# A nanobody on the helical surface of a bacterial rRNA methyltransferase

The surface covered by this nanobody lay mostly along two helical stretches of its target, the bacterial 16S rRNA (cytidine(1402)-2'-O)-methyltransferase. One stretch set charged side chains beside a leucine and a tyrosine, the other was largely polar, and a loop with two alanines lay close by. All structures and binding outcomes described here were predicted by computation, and none was measured.

Target sequence: MPALVNSGLPNDRFVFEGFLPLKKGRQARLKLLSQEQRTIVLYVSPHKLNKTLEDIALYFGAARLISISREISKVFEETRRGTVQSILEHFTNHPAKGEIVLVISGASET

Starting nanobody: QVQLVESGGGLVQAGGSLRLSCAASGSISSFASYGWYRQAPGKQRELVAAINFRGKIYYADSVKGRFTLSRDNAKNTVYLQMNSLKPEDTAVYYCNVESGKSYWGQGTQVTVSS

A model of the two together, with the target as the first chain:
């Protein structure tokens, strides 16, 4: 829940998706989630982060607002907000470490 | 830093075709993503088609098989070929480029009459 609160995104209604499917059903799940109006929370392993962000940018749109929260140690946490494309560009140059929670804004224009 | 010029919209009968283009100029990242969105009156803006920096293409289910997105990297231009147009395709179409920042065209009207 800290990642959702720190995201700056609506947190009164949300969907906990957990981990995305690795292969079977992944595209269907991404298409379904792309239309979800509520805030979406995903867990992502650090070595899967860039692929996950690329898929979100493609299926949800590169302008979709997201938040990444990571716990590097018990003492240090980081939250980064932006469009999924801008965050992908960041992590392409700065490989992710630690446990990752990805929060995706709902499919509302507002 | 990035400017977008959209063209190709207009009025067309159902079953017809239009080709939208969006020319981008300025400083564009090699990681840039291009997309077409549309917004009908009273509706939320929706993603229609997108192409990422790897050349992978997405289409909304409502347009898949009828619309074709292509990109000319030398001209920094994306095209949306819209075939078999339906009245429900009527909307303002917006080009989007994500290159460090979010850049949006002013929109071009597509109207499909029955």
């Amino acid at each position: 829940m800290p990642a959702l609160v720190n995201s700056g995104l609506p947190n009164d209604r949300f969907v906990f998706e957990g981990f995305l499917p690795l292969k079977k059903g992944r595209q269907a799940r991404l298409k379904l989630l792309s239309q979800e109006q509520r805030t979406i929370v995903l867990y992502v392993s650090p070595h899967k982060l860039n692929k996950t962000l690329e898929d979100i940018a493609l299926y949800f749109g590169a302008a979709r607002l997201i938040s990444i929260s990571r716990e590097i140690s018990k003492v240090f946490e980081e939250t980064r907000r932006g469009t999924v494309q801008s965050i992908l560009e960041h992590f392409t140059n700065h490989p992710a470490k630690g446990e990752i929670v990805l929060v995706i804004s709902g499919a509302s224009e507002t | 830093q990035v400017q977008l010029v959209e063209s190709g919209g207009g009025l067309v009968q159902a079953g017809g075709s239009l080709r939208l283009s969006c020319a981008a100029s300025g400083s564009i990242s090699s990681f840039a993503s291009y997309g077409w969105y549309r917004q009908a009156p009273g509706k939320q803006r929706e993603l229609v088609a997108a192409i990422n920096f790897r050349g992978k293409i997405y289409y909304a289910d409502s347009v898949k098989g009828r619309f074709t997105l292509s990109r000319d990297n030398a001209k920094n231009t994306v095209y949306l070929q819209m075939n078999s147009l339906k009245p429900e395709d009527t909307a303002v179409y917006y080009c989007n480029v994500e290159s460090g920042k979010s850049y949006w065209g002013q929109g071009t009207q597509v109207t499909v009459s029955s």

Residues are numbered sequentially along each chain, not by an antibody scheme. At the start, the binder's first complementarity-determining region, CDR1, met target Q85, E89 and T92. CDR2 covered target E54, L58 and Y59, CDR3 reached target A62, A63 and Q85, and framework residue D61 formed a salt bridge with target K31. Each variant was made from the baseline, the best design up to that point, and compared with it.

## CDR1 and the polar helix

The first variant combined F31M and S33T. Binder F31 had rested against target E89 and T92 and made a backbone hydrogen bond to Q85, while binder S33 only grazed target A62 and Q85. With both substitutions installed, the nanobody was predicted to be a superior binder, and it became the baseline.

M31 kept the old contacts and added target L88. T33 packed against target A62 and hydrogen-bonded to Q85, and binder S29 gained a hydrogen bond to target E89. A flexible methionine and threonine's extra methyl group probably fitted this surface more closely, though their contributions could not be separated.

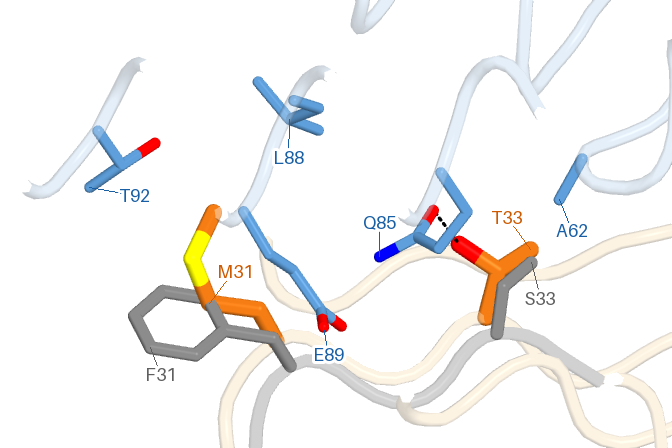
F31M and S33T beside target A62, Q85, L88, E89 and T92, with old side chains in gray, new ones in orange and target residues in blue. Throughout, dashed lines are the polar contacts of just the one model drawn; the text goes by what most predictions agree on, which may be fewer bonds.

## CDR2, CDR3 and the surface beneath them

I57L, Y58F and E98L came together. Binder I57 had brushed target L58, binder Y58 had lain against target L58 and Y59, and binder E98 had covered target A62, A63 and Q85. This variant was expected to bind far less avidly than the baseline and was set aside. It could not be placed on the target with confidence. Losing the tyrosine hydroxyl or the glutamate carboxylate may have removed a polar group that the fit depended on.

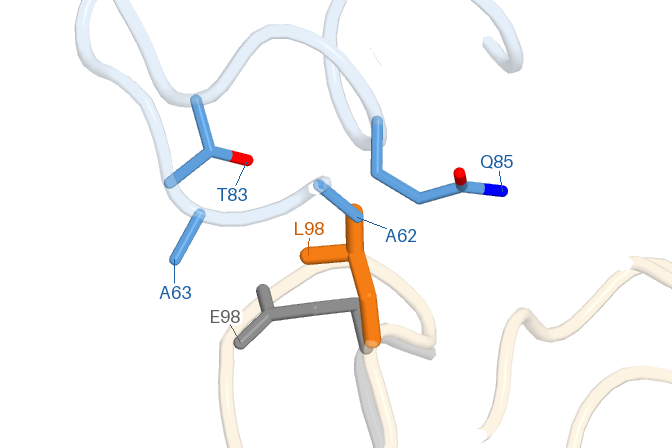
E98L beside target A62, A63, T83 and Q85, with the variant laid onto the earlier design's pose.

Y59F removed the hydroxyl from binder Y59, a CDR2 residue with no lasting contact with the target. In this variant the predicted interaction was strengthened, and F59 was carried forward. The phenylalanine made no lasting contact either, so the contacts did not explain the gain.

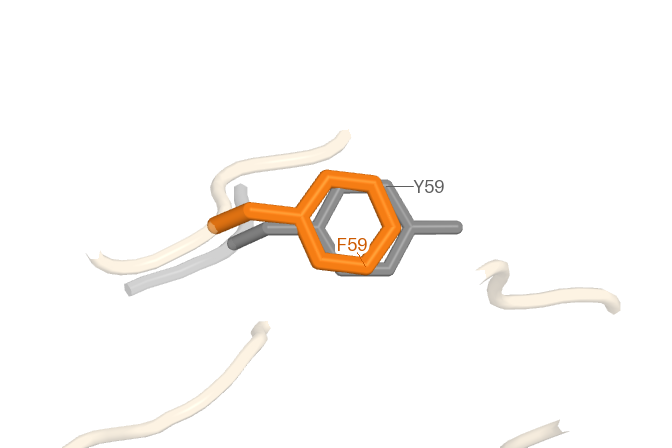
Y59F in the binder, with no target residue near enough to be drawn.

The next variant carried A50V, R54T and G100S. Binder R54 had packed against target E54 and formed a salt bridge with it, whereas binder A50 and G100 only skimmed target L58 and E89, respectively. Computed affinity declined steeply, and the baseline stood. No reliable binding pose emerged. Threonine, short and neutral, could not replace the salt bridge, which was one plausible cause; added bulk at position 50 was another.

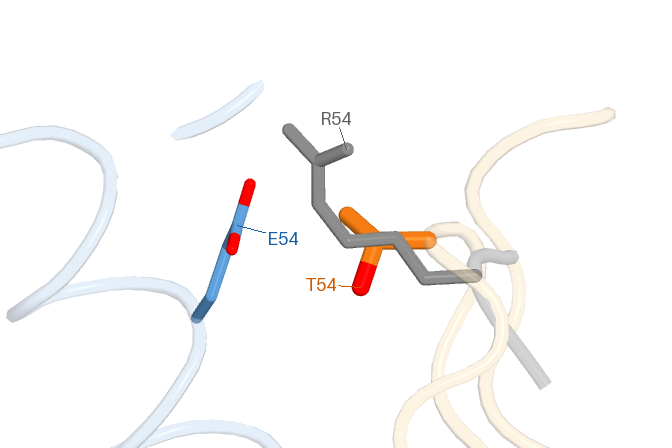
R54T in the binder, shown with target E54.

N52A and F53L changed neighbors in CDR2, where N52 had lightly touched target L58 and F53 had leaned on target E54. Grafting the pair onto the baseline greatly loosened its predicted grip, and neither was kept. The modelled complex had no dependable arrangement. The loss of asparagine's polar amide may have mattered, but the change of shape at position 53 could also have contributed.

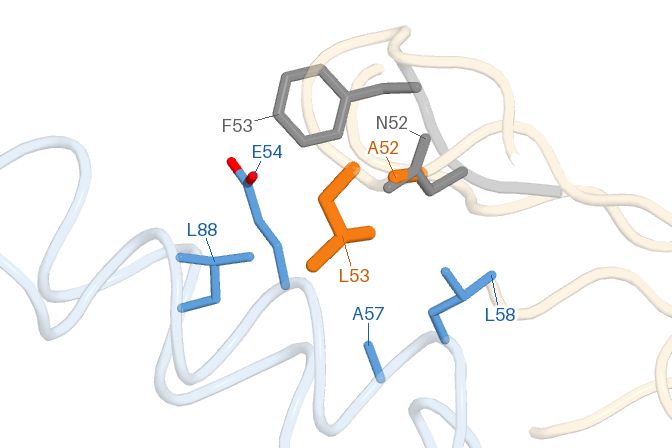
F53L and N52A with target E54, A57, L58 and L88.

R54E and E98G altered two charged binder residues: R54, the salt-bridge partner of target E54, and E98, which lay over the target's alanine loop and Q85 in the starting design. The binder bearing both was predicted to engage the target far less tightly than the baseline and was dropped. Its position on the target was left uncertain. A glutamate facing target E54 would probably be repelled, and glycine at 98 left no side chain to pack, so either change might have been enough.

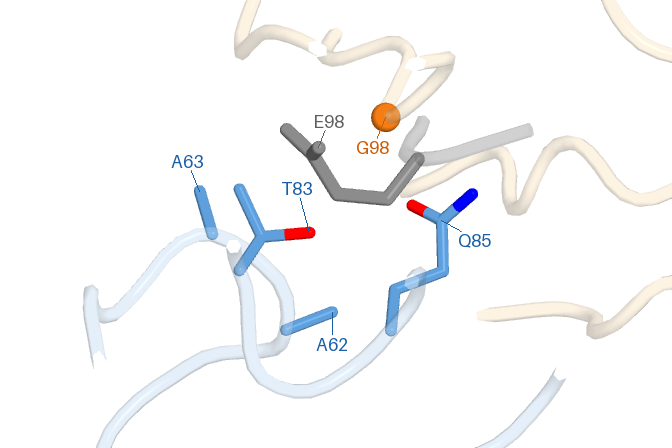
E98G with target A62, A63, T83 and Q85.

Another variant joined I57Q, Y58F and S102I. Binder I57 had been at the margin of target L58, binder Y58 had packed against target L58 and Y59, and binder S102 had scarcely reached target A63 and T83. With these three installed, the nanobody was predicted to be an inferior binder, so the baseline was retained.

Several contacts were nevertheless gained. F58 added target K31 to its packing partners, I102 settled against target A63 and T83, and binder K56 formed a salt bridge with target D55, while Q57 remained marginal. However, binder E98 lost its packing on target A62 and A63. That loss, or the missing hydroxyl at 58, may have outweighed the additions.

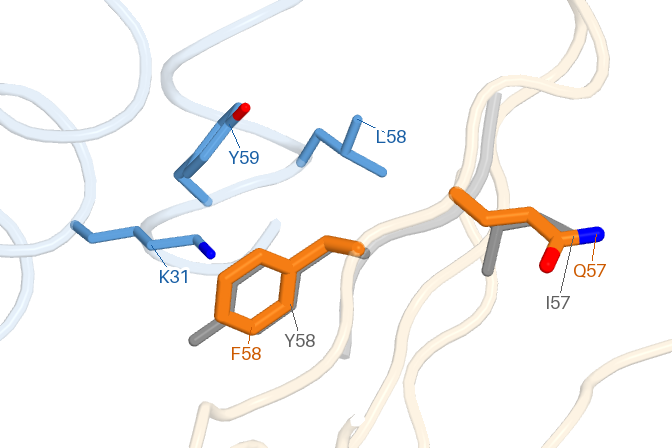
Y58F and I57Q with target K31, L58 and Y59.

G100S was then tried alone, at a CDR3 glycine that had only grazed target E89. This binder was expected to bind more avidly than the baseline, and it took over that role. S100 itself just brushed target S86 and E89, but binder E98 gained packing and a hydrogen bond with target T83. Replacing glycine may have restrained the loop in a shape that presented E98 better. The result also suggested that A50V or R54T had been the trouble in the earlier variant containing G100S.

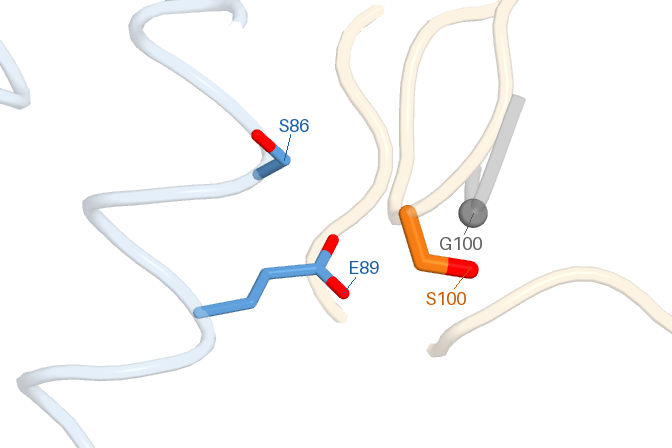
G100S with target S86 and E89.

## The target's acidic pair and alanine loop

F53S, K56R and S100R were introduced together. Binder F53 had rested on target E54, binder K56 had sat near the like charge of target K51, and binder S100 had skimmed target S86 and E89. The modelled interaction was strengthened, and all three substitutions entered the baseline.

R56 remained near target K51, but it formed salt bridges with target E54 and D55 and packed against E54 and L58. Binder N52 gained a hydrogen bond to target E54 and packing on L58. S53 made no lasting contact, and R100 stayed peripheral. In exchange, binder S29 lost its hydrogen bond to target E89, M31 its packing on target L88, and R54 its packing on target E54. Arginine's broad guanidinium group, spanning two carboxylates, was the likeliest source of the gain, although this variant did not isolate it.

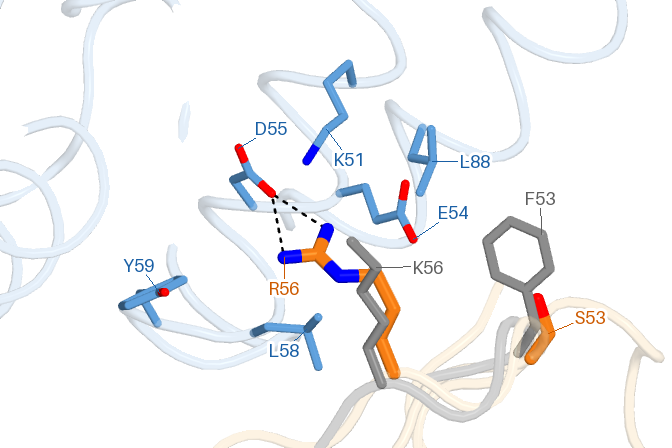
K56R and F53S with target K51, E54, D55, L58, Y59 and L88.

Y58F was next made by itself, removing only the hydroxyl of the binder tyrosine that lay against target L58 and Y59. Predicted affinity declined sharply, and tyrosine stayed. F58 had no stable contact with the target, and target E54 lost both its hydrogen bond with binder N52 and its packing with binder R56. The hydroxyl may have helped to orient CDR2, though no hydrogen-bond partner for it was identified. Both earlier variants containing Y58F had also fared worse.

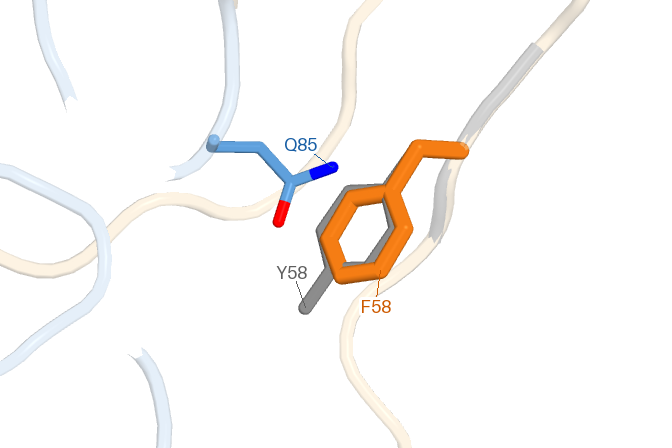
Y58F with target Q85, with the old binder laid onto the new pose.

E98M replaced the binder glutamate that packed against target A62, A63, T83 and Q85 and hydrogen-bonded to T83. Grafting it onto the baseline severely loosened the computed grip, and it was rejected. No trustworthy pose was found. Methionine offered similar reach without a carboxylate, suggesting that this site called for polar bonding as well as filled space.

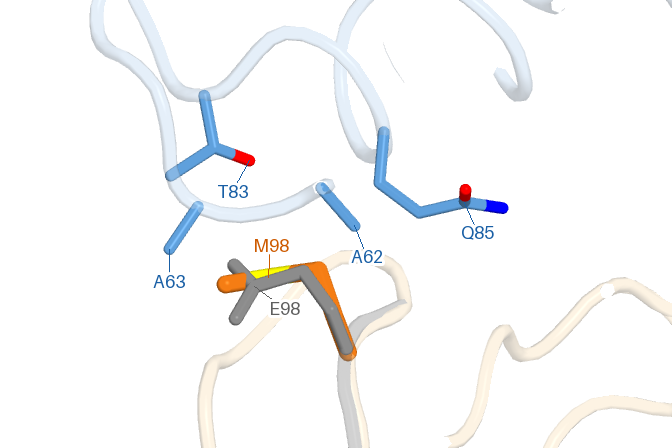
E98M with target A62, A63, T83 and Q85.

R56V put a short, branched side chain in place of the binder arginine that bridged target E54 and D55 and lay against L58. The binder bearing it was predicted to engage the target much less tightly, so R56 remained. Valine still packed against target L58, but both salt bridges disappeared, along with the hydrogen bond from binder N52 to target E54. Hydrophobic contact apparently could not replace that network, even with the like charge near target K51 removed.

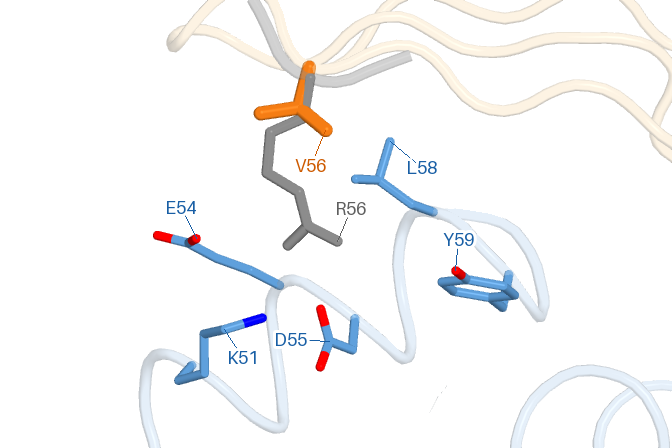
R56V with target K51, E54, D55, L58 and Y59.

E98L, previously one of three changes, was now made alone at the glutamate that covered the target's alanine loop and Q85 and bonded to T83. With leucine installed, the nanobody was predicted to be a far inferior binder, and the baseline held. The complex again could not be modelled confidently. Like methionine, leucine could not reproduce the hydrogen bond to target T83, which supported the inference that the carboxylate mattered.

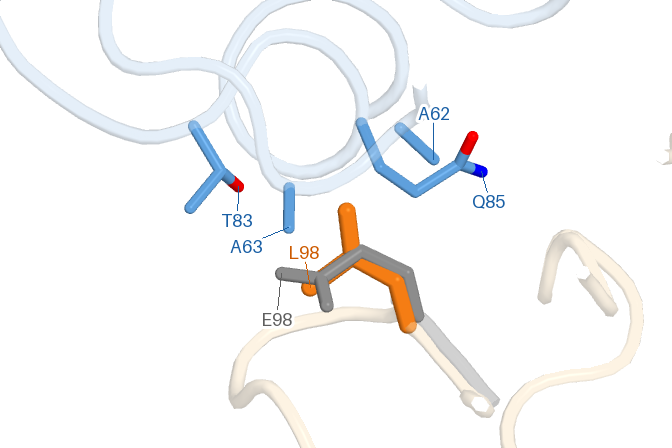
E98L with target A62, A63, T83 and Q85.

## The margins of the interface

S29G and S99G removed two small binder side chains. S29 had brushed target E89, and S99 had lightly touched target T83, Q85, S86 and E89. The variant was expected to bind about as avidly as the baseline, which was left in place. G29 had no persistent contact, G99 kept the same glancing ones, and binder R54 regained packing on target E54. Neither serine seemed to contribute much in this setting.

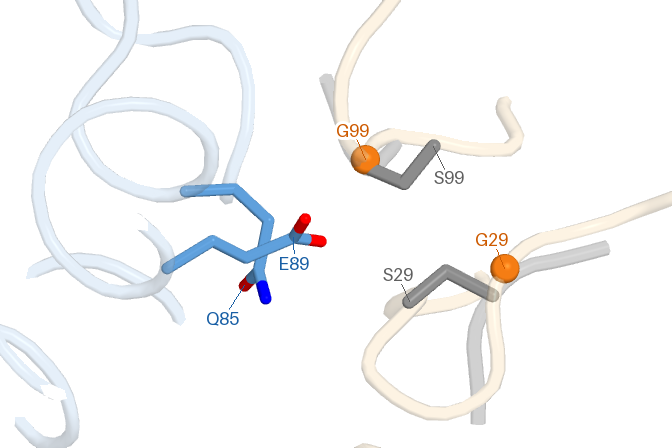
S99G and S29G with target Q85 and E89.

I51V shortened a CDR2 residue that had no regular contact with the target. The predicted interaction was essentially preserved, and the baseline kept I51. Valine likewise stayed out of contact, although binder R54 again picked up packing on target E54. So small a change was probably tolerated because it lay off the binding surface.

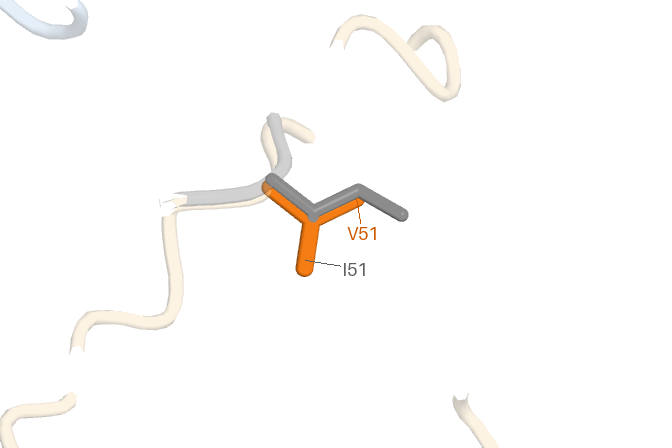
I51V in the binder, with no target residue close enough to be drawn.

## The loops facing the two helical stretches

M31Y was combined with two reversions, R56K and F59Y. Binder M31 had packed against target E89 and T92 with a backbone hydrogen bond to Q85, R56 had paired with target E54 and D55, and F59 had made no lasting contact. Computed affinity declined greatly, and none of the three was adopted.

Y31 reproduced methionine's contacts, and binder Y59 stayed clear of the target. K56 lost arginine's salt bridges and packing while remaining near target K51. Binder N52 also lost its hydrogen bond to target E54, and binder D61 its packing on target K31. Positive charge alone thus seemed insufficient at 56, though undoing the favorable Y59F may have shared the blame.

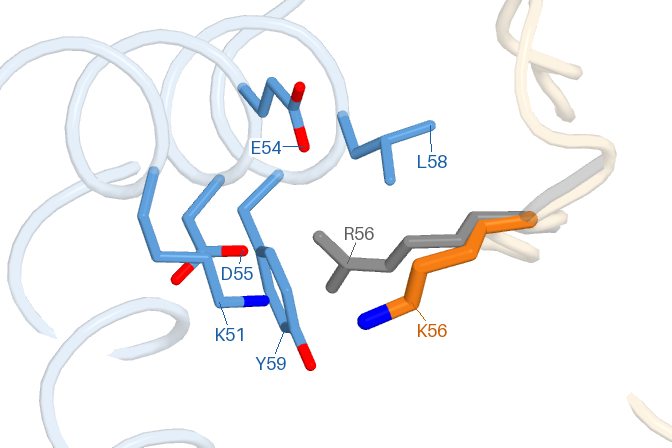
R56K with target K51, E54, D55, L58 and Y59.

N52T and R56Y changed two binder residues that both lay against target L58, with N52 hydrogen-bonded to target E54 and R56 salt-bridged to E54 and D55. Grafting them onto the baseline loosened its predicted grip by a wide margin, and they were discarded. No convincing placement was obtained. Tyrosine could not supply the salt bridges, and threonine may have been too short for asparagine's hydrogen bond.

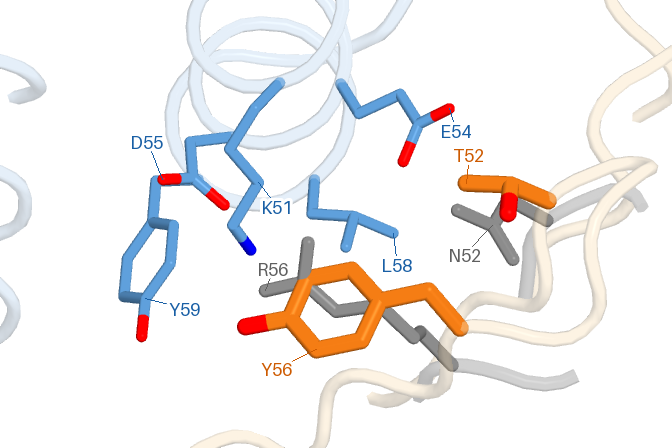
R56Y and N52T with target K51, E54, D55, L58 and Y59.

## The whole interface

The best design was the baseline established by F53S, K56R and S100R. It differed from the start by F31M, S33T, F53S, K56R, Y59F and G100R, and it was predicted to bind far better, with a confidently modelled interface.

Final nanobody: QVQLVESGGGLVQAGGSLRLSCAASGSISSMATYGWYRQAPGKQRELVAAINSRGRIYFADSVKGRFTLSRDNAKNTVYLQMNSLKPEDTAVYYCNVESRKSYWGQGTQVTVSS

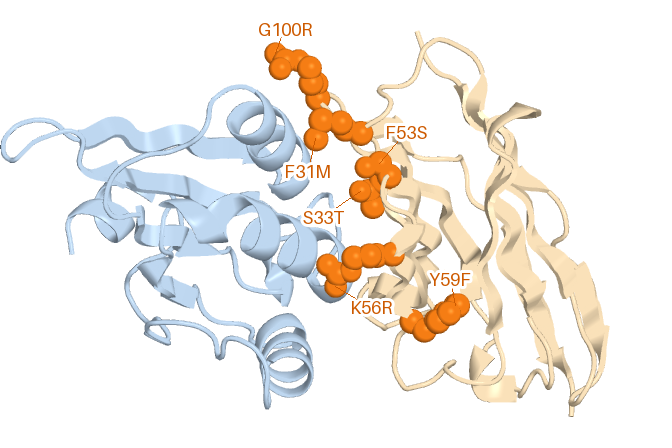
The final complex, with the target in pale blue, the binder in pale orange and the side chains that differ from the start as orange spheres.

The predictions favored a binder that met target E54 and D55 with arginine at 56, supported by a hydrogen-bonding asparagine at 52 and a salt-bridging arginine at 54. They favored tyrosine at binder 58 against target L58 and Y59, and glutamate at binder 98 over target A62, A63, T83 and Q85. In CDR1, methionine at 31 and threonine at 33 together suited the surface around target Q85, while framework D61 kept its salt bridge with target K31. Phenylalanine at binder 59 and serine in place of glycine at 100 each helped with little or no direct contact, and the best design accommodated arginine at 100.

The clearest things to avoid, by the same predictions, were hydrophobic replacements for binder E98, valine at 56 and removal of the Y58 hydroxyl. Lysine or tyrosine at 56 and replacements for N52 or R54 also fared poorly, though only in combination with other changes. Small substitutions at binder 29, 51 and 99 made little predicted difference.